Engineer: The target is a DUF5615 domain-containing protein from the Terrabacteria group.

Target sequence: MAIALYMDENVPRQILLGLRLRGVDVLSVQEEQRSGDPDPQVLARANKLQRVLFTRDDDFLAIANQLLQEETNFIGIIYAAQQMASIGVCVRDLELIAKVSDLEDFANHIQYLPL

Starting minibinder: NDDENLTVAEVERIAEAYVKEARRLIRELNEYAYDDEAVERLSEQLADVLERARKLLSANRKRKTPKLKRYRREFKQLINQAIAFLREYRRRNQ

Analyst: Every structure and outcome here is predicted, and none is measured.

Engineer: Should the binder mutations Glu51Val and Arg87Asp go into affinity maturation?

Analyst: No, they are predicted to undermine binding severely. In the starting binder, Glu51 rests against target Lys99, while Arg87 lies against target Leu115 and hydrogen-bonds to its backbone. The variant has no reliable placement. Leu115 ends the target chain shown, so its carboxylate may repel an aspartate, but either mutation could be responsible.

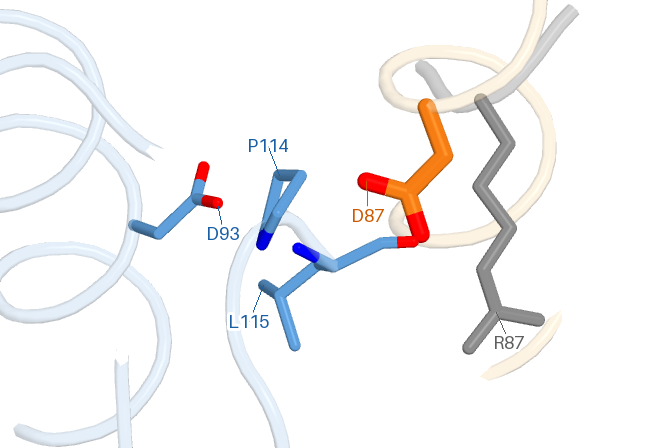
Arg87Asp is overlaid on the earlier pose near target Asp93, Pro114 and Leu115, with the old side chain gray, the new one orange and target residues blue. Only one of the repeated predictions is pictured each time, with dashes for its possible hydrogen bonds; some don't hold up in repeat predictions, and the text doesn't count them.

Engineer: Is complex formation favoured or disfavoured by Phe75His?

Analyst: Strongly favoured in the prediction, so this design becomes the template for further mutations. Phe75, in the binder's third helix, has no stable target contact, and histidine only grazes target Val100. Binder Ser58 also gains a hydrogen bond to the backbone of target Met1. A smaller, more polar ring may fit better here, though these modest changes hardly explain so large a gain.

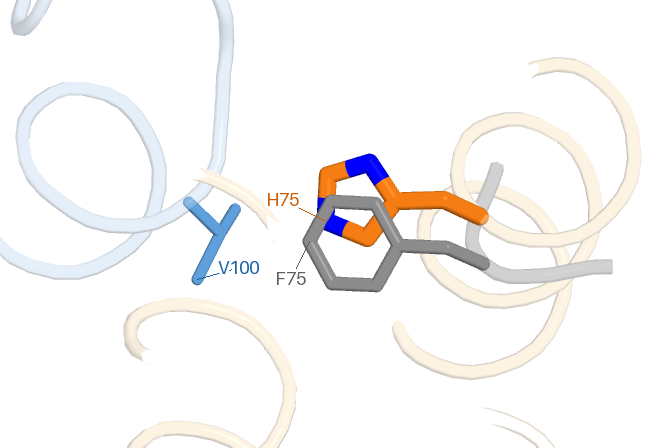
Phe75His is shown with target Val100.

Engineer: Does the design with Glu51Met and Arg90Leu lose affinity?

Analyst: Yes, much of the predicted affinity is lost, and no convincing complex forms. In the template, Glu51 touches target Lys99 and Arg90 makes a salt bridge with target Asp93. Leucine cannot supply that charge pairing, which is a plausible cause, although the two mutations are not separated.

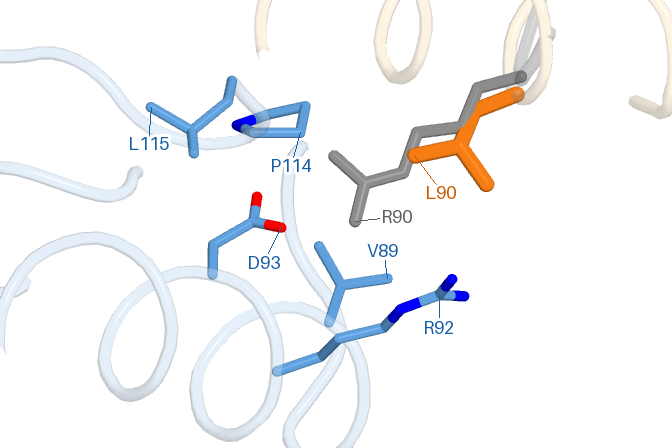
Arg90Leu is overlaid on the earlier pose beside target Val89, Arg92, Asp93, Pro114 and Leu115.

Engineer: Would the binder bind better or worse after Leu50Ile?

Analyst: Far worse, according to the prediction. Leu50, in the binder's second helix, sits against target Val100, while the isoleucine variant finds no dependable binding position. Both side chains are hydrophobic and equal in size, so shape probably matters: isoleucine branches closer to the backbone.

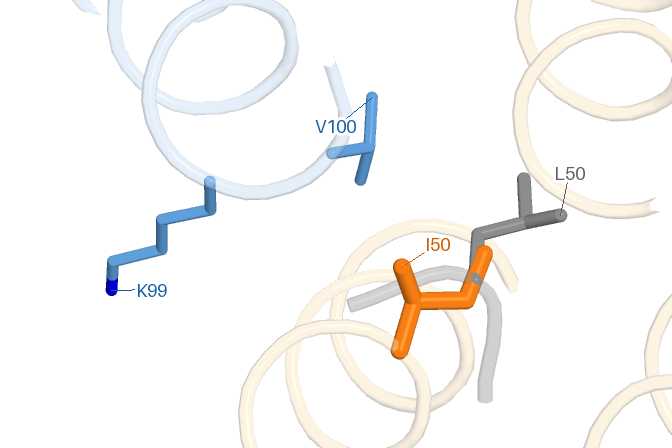
Leu50Ile is shown with target Lys99 and Val100.

Engineer: Do Ser58His and Arg87Met belong in a maturation round?

Analyst: No, they are expected to weaken binding greatly. His58 keeps the backbone hydrogen bond to target Met1 and adds packing there. Met87 still touches target Leu115 but cannot make arginine's hydrogen bond. Binder Arg54 also loses contact with target Ser101 and Asp102, and binder Ile83 with target Leu115, suggesting that the pair unsettles both helices.

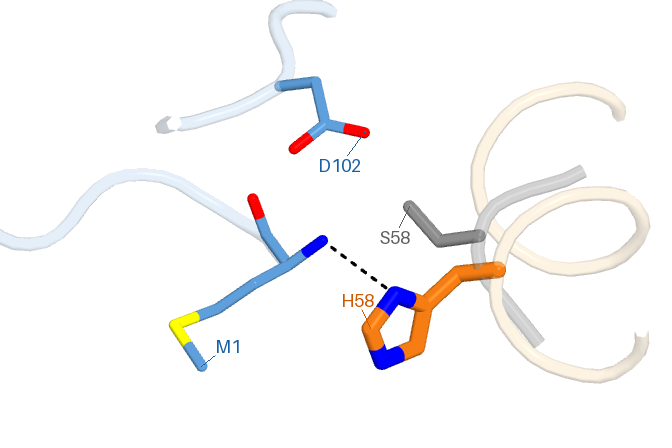
Ser58His is shown with target Met1 and Asp102.

Engineer: Do His75Tyr and Gln81Ala favour or disfavour the complex?

Analyst: They disfavour the modelled complex. Where histidine grazes target Val100, tyrosine hydrogen-bonds to its backbone, but binder Ser58 loses its bond to target Met1. Binder position 81 has no lasting contact either way. The larger ring may gain one bond at the expense of another.

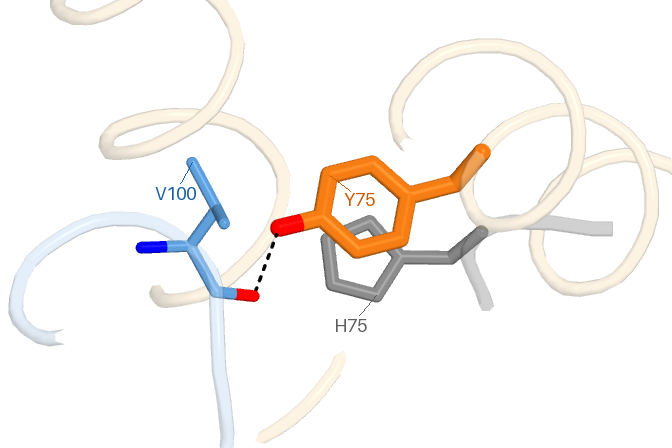
His75Tyr is shown with target Val100.

Engineer: Does the Arg87Asn variant lose affinity for the target?

Analyst: Yes, predicted affinity falls sharply. The binder can no longer be placed with confidence. Asparagine is probably too short to reproduce arginine's packing and backbone hydrogen bond at target Leu115.

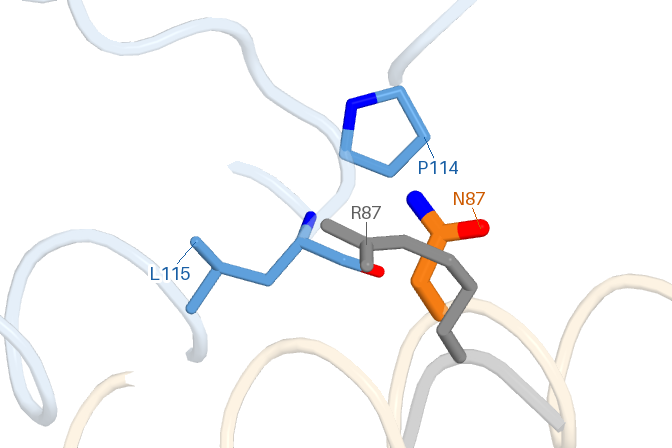
Arg87Asn is shown with target Pro114 and Leu115.

Engineer: Would binding be better or worse after Ser43Asn?

Analyst: Neither, it is predicted to be similar. This position in the binder's second helix makes no consistent target contact with either side chain, so one small polar residue seems as good as the other. The template still carries only Phe75His.

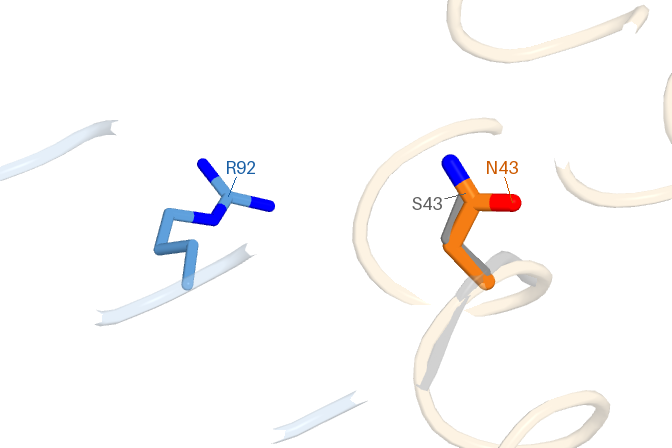
Ser43Asn is shown with target Arg92.

Engineer: Should Ala82Phe be taken into affinity maturation?

Analyst: Yes, it is predicted to boost binding, and it joins the template. Alanine, in the binder's third helix, makes no stable contact, whereas phenylalanine reaches target Leu96. Binder His75 also gains a hydrogen bond to the backbone of target Val100. Together these apparently outweigh two losses: the salt bridge from binder Lys76 to target Asp105, and the hydrogen bond from binder Arg87 to target Leu115.

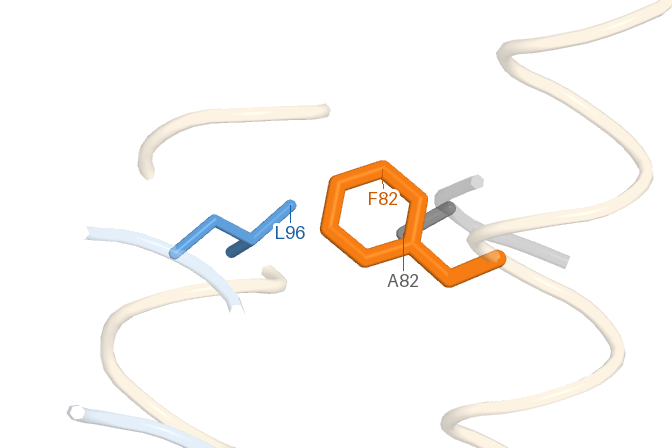
Ala82Phe is shown with target Leu96.

Engineer: Is complex formation favoured or disfavoured by Ile79Val with Arg87Gln?

Analyst: Favoured, as modelled, and both enter the template. Val79 keeps isoleucine's contact with target Val100, and Gln87 keeps arginine's with target Leu115. Binder Arg90 gains packing against target Arg92, while binder Ile83 leaves target Leu115. With arginine's hydrogen bond already gone, glutamine may be long enough to do what remains, but neither mutation can be credited alone.

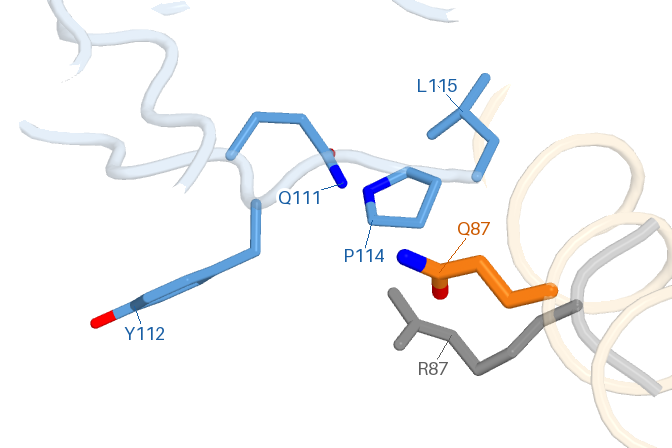
Arg87Gln is shown with target Gln111, Tyr112, Pro114 and Leu115.

Engineer: Does Glu51Thr cost the binder affinity?

Analyst: No, computed affinity is preserved. Threonine leans on target Lys99 as glutamate does, which suggests that this contact does not need a negative charge. With no clear gain, the template keeps Glu51.

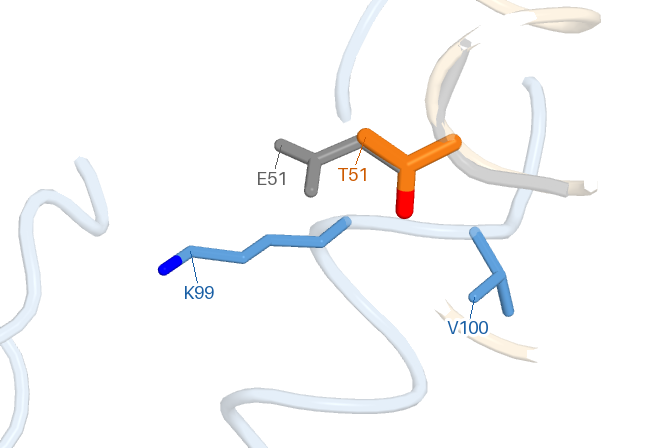
Glu51Thr is shown with target Lys99 and Val100.

Engineer: Would the binder do better or worse with Ser58Asp and Lys76Met?

Analyst: Neither, similar binding is expected, and the template stays. Ser58 hydrogen-bonds to target Asp102 and the backbone of target Met1. Aspartate bonds to the backbones of target Met1 and Ala2, but brings its negative charge near Asp102, which binder Arg54 stops touching. These effects may cancel. Met76 lies against target Asp105 just as lysine does.

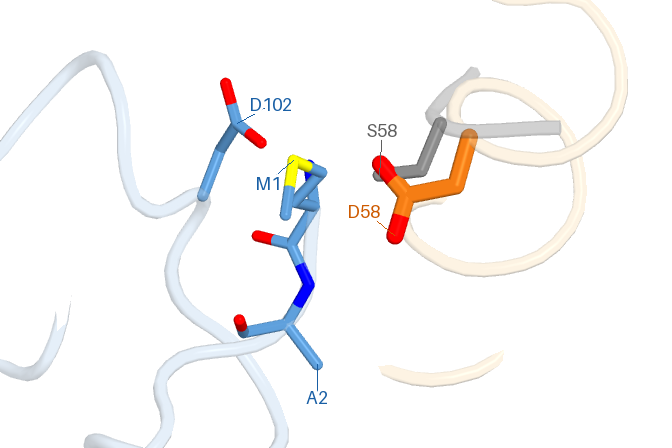
Ser58Asp is shown with target Met1, Ala2 and Asp102.

Engineer: Should Ala47Met and Phe82Leu go forward into maturation?

Analyst: No, predicted binding suffers badly. Ala47 only brushes target Leu96 and Val100, while methionine presses against both, and Leu82 still meets Leu96 in place of the ring. These contacts don't explain the loss, though crowding by methionine or poorer coverage by leucine is possible.

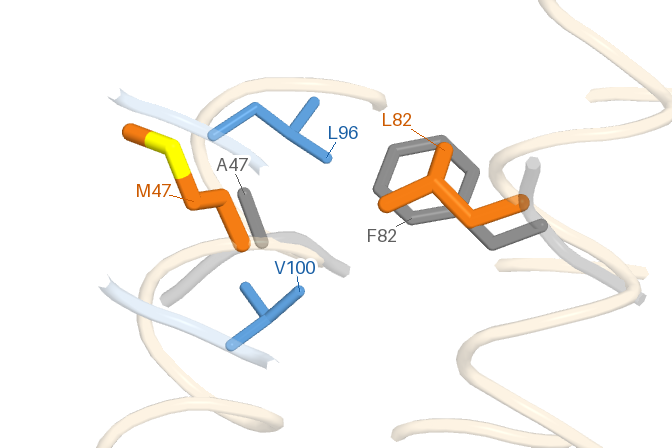
Ala47Met and Phe82Leu are shown with target Leu96 and Val100.

Engineer: Does Leu50Tyr favour or disfavour association?

Analyst: It heavily disfavours it in the prediction. Tyrosine retains leucine's contact with target Val100, but binder His75 loses its hydrogen bond to that residue's backbone. Taken with Leu50Ile, this suggests a closely fitted site that suits leucine's size and shape.

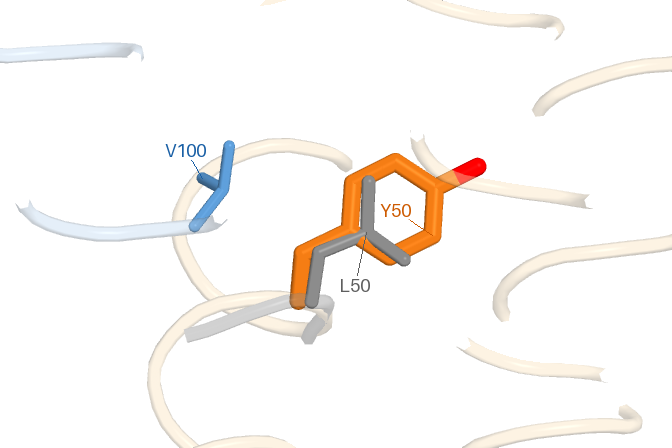
Leu50Tyr is shown with target Val100.

Engineer: Does the design carrying Arg54Glu and Phe82Gln lose affinity?

Analyst: Yes, a large loss is predicted, with no trustworthy bound arrangement. In the template, Arg54 touches target Ala2, Lys99, Ser101 and Asp102 and hydrogen-bonds to the Lys99 backbone. Glutamate cannot donate that bond and may be repelled by Asp102. Glutamine, meanwhile, offers target Leu96 a polar group instead of a hydrophobic ring. Either change could do the damage.

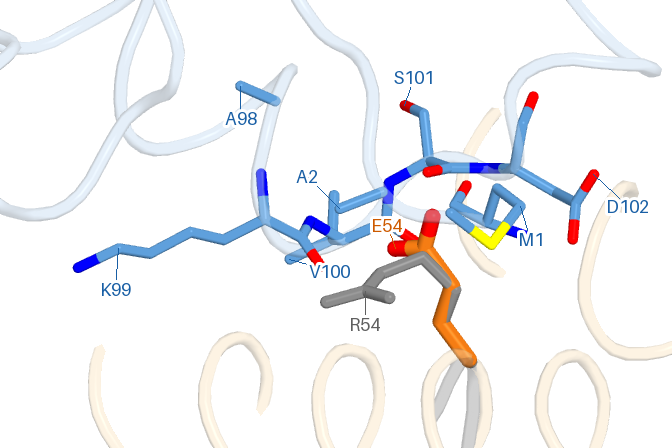
Arg54Glu is overlaid on the earlier pose among target residues including Ala2, Lys99, Ser101 and Asp102.

Engineer: Would binding be better or worse after Val19Ile and His75Tyr?

Analyst: Much worse, as computed. Position 19, in the binder's first helix, has no stable target contact before or after. Tyr75 keeps the backbone bond to target Val100, and binder Lys76 regains its salt bridge with target Asp105. However, binder Arg54 loses target Ser101 and Asp102, and binder Ser58 loses its bond to Asp102. Both Tyr75 designs cost Ser58 a bond, which casts suspicion on tyrosine, though neither isolates it.

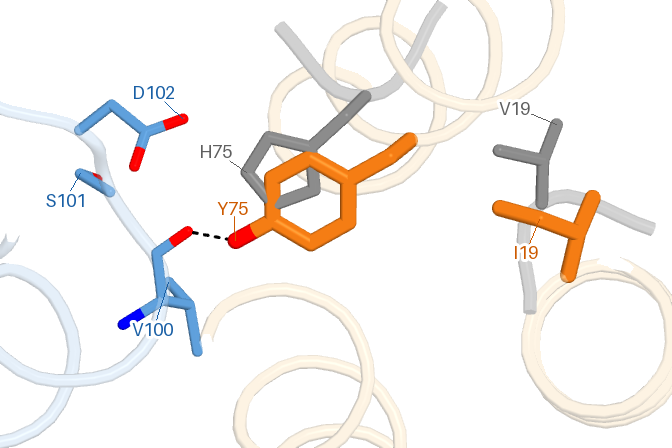
His75Tyr and Val19Ile are shown with target Val100, Ser101 and Asp102.

Engineer: Is Leu86Phe one to include in affinity maturation?

Analyst: No, it is predicted to impair binding greatly. Leu86, in the binder's third helix, lightly touches target Leu96 and Leu115, and phenylalanine makes fuller contact with both. That does not account for the decline, though the rigid ring may be too bulky for the space.

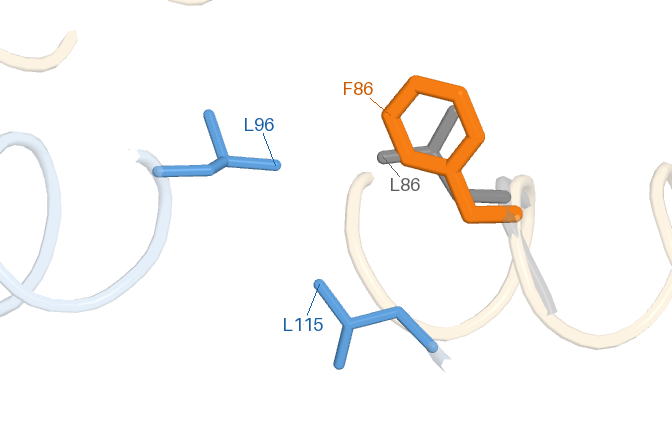
Leu86Phe is shown with target Leu96 and Leu115.

Engineer: Which design comes out best overall?

Analyst: The template carrying Phe75His, Ile79Val, Ala82Phe and Arg87Gln. It is predicted to bind far better than the start, and its interface is modelled with confidence.

Its sequence: NDDENLTVAEVERIAEAYVKEARRLIRELNEYAYDDEAVERLSEQLADVLERARKLLSANRKRKTPKLKRYRREHKQLVNQFIAFLQEYRRRNQ

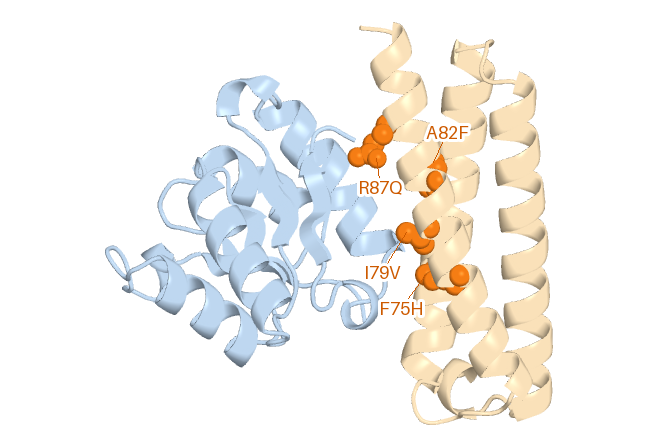
The whole complex is shown with the target pale blue, the binder pale orange and side chains that differ from the start as orange spheres.

Engineer: What does this target want from a binder?

Analyst: The predictions favour closely fitted hydrophobic side chains on the binder's second and third helices: Leu50 and Val79 against target Val100, and Phe82 against target Leu96.

Around them, they favour polar groups that reach the target's backbone, with binder Arg54 bonding to target Lys99, binder Ser58 to target Met1, and binder His75 to target Val100. Salt bridges join binder Arg90 to target Asp93 and the binder's loop residue Arg61 to target Glu104. Binder position 87 seems to suit a long polar side chain, glutamine or arginine, against target Leu115. There is some freedom elsewhere, as the binder tolerates Asn43, Thr51, and Asp58 paired with Met76.

On the binder, the predictions argue against isoleucine or tyrosine at 50, phenylalanine at 86 and asparagine at 87. Less certainly, because the evidence comes from paired mutations, they discourage tyrosine at 75, acidic residues at 54 or 87, and replacing Phe82 or Arg90. Extra bulk helps predicted binding at position 82, but added contact alone is a poor guide elsewhere.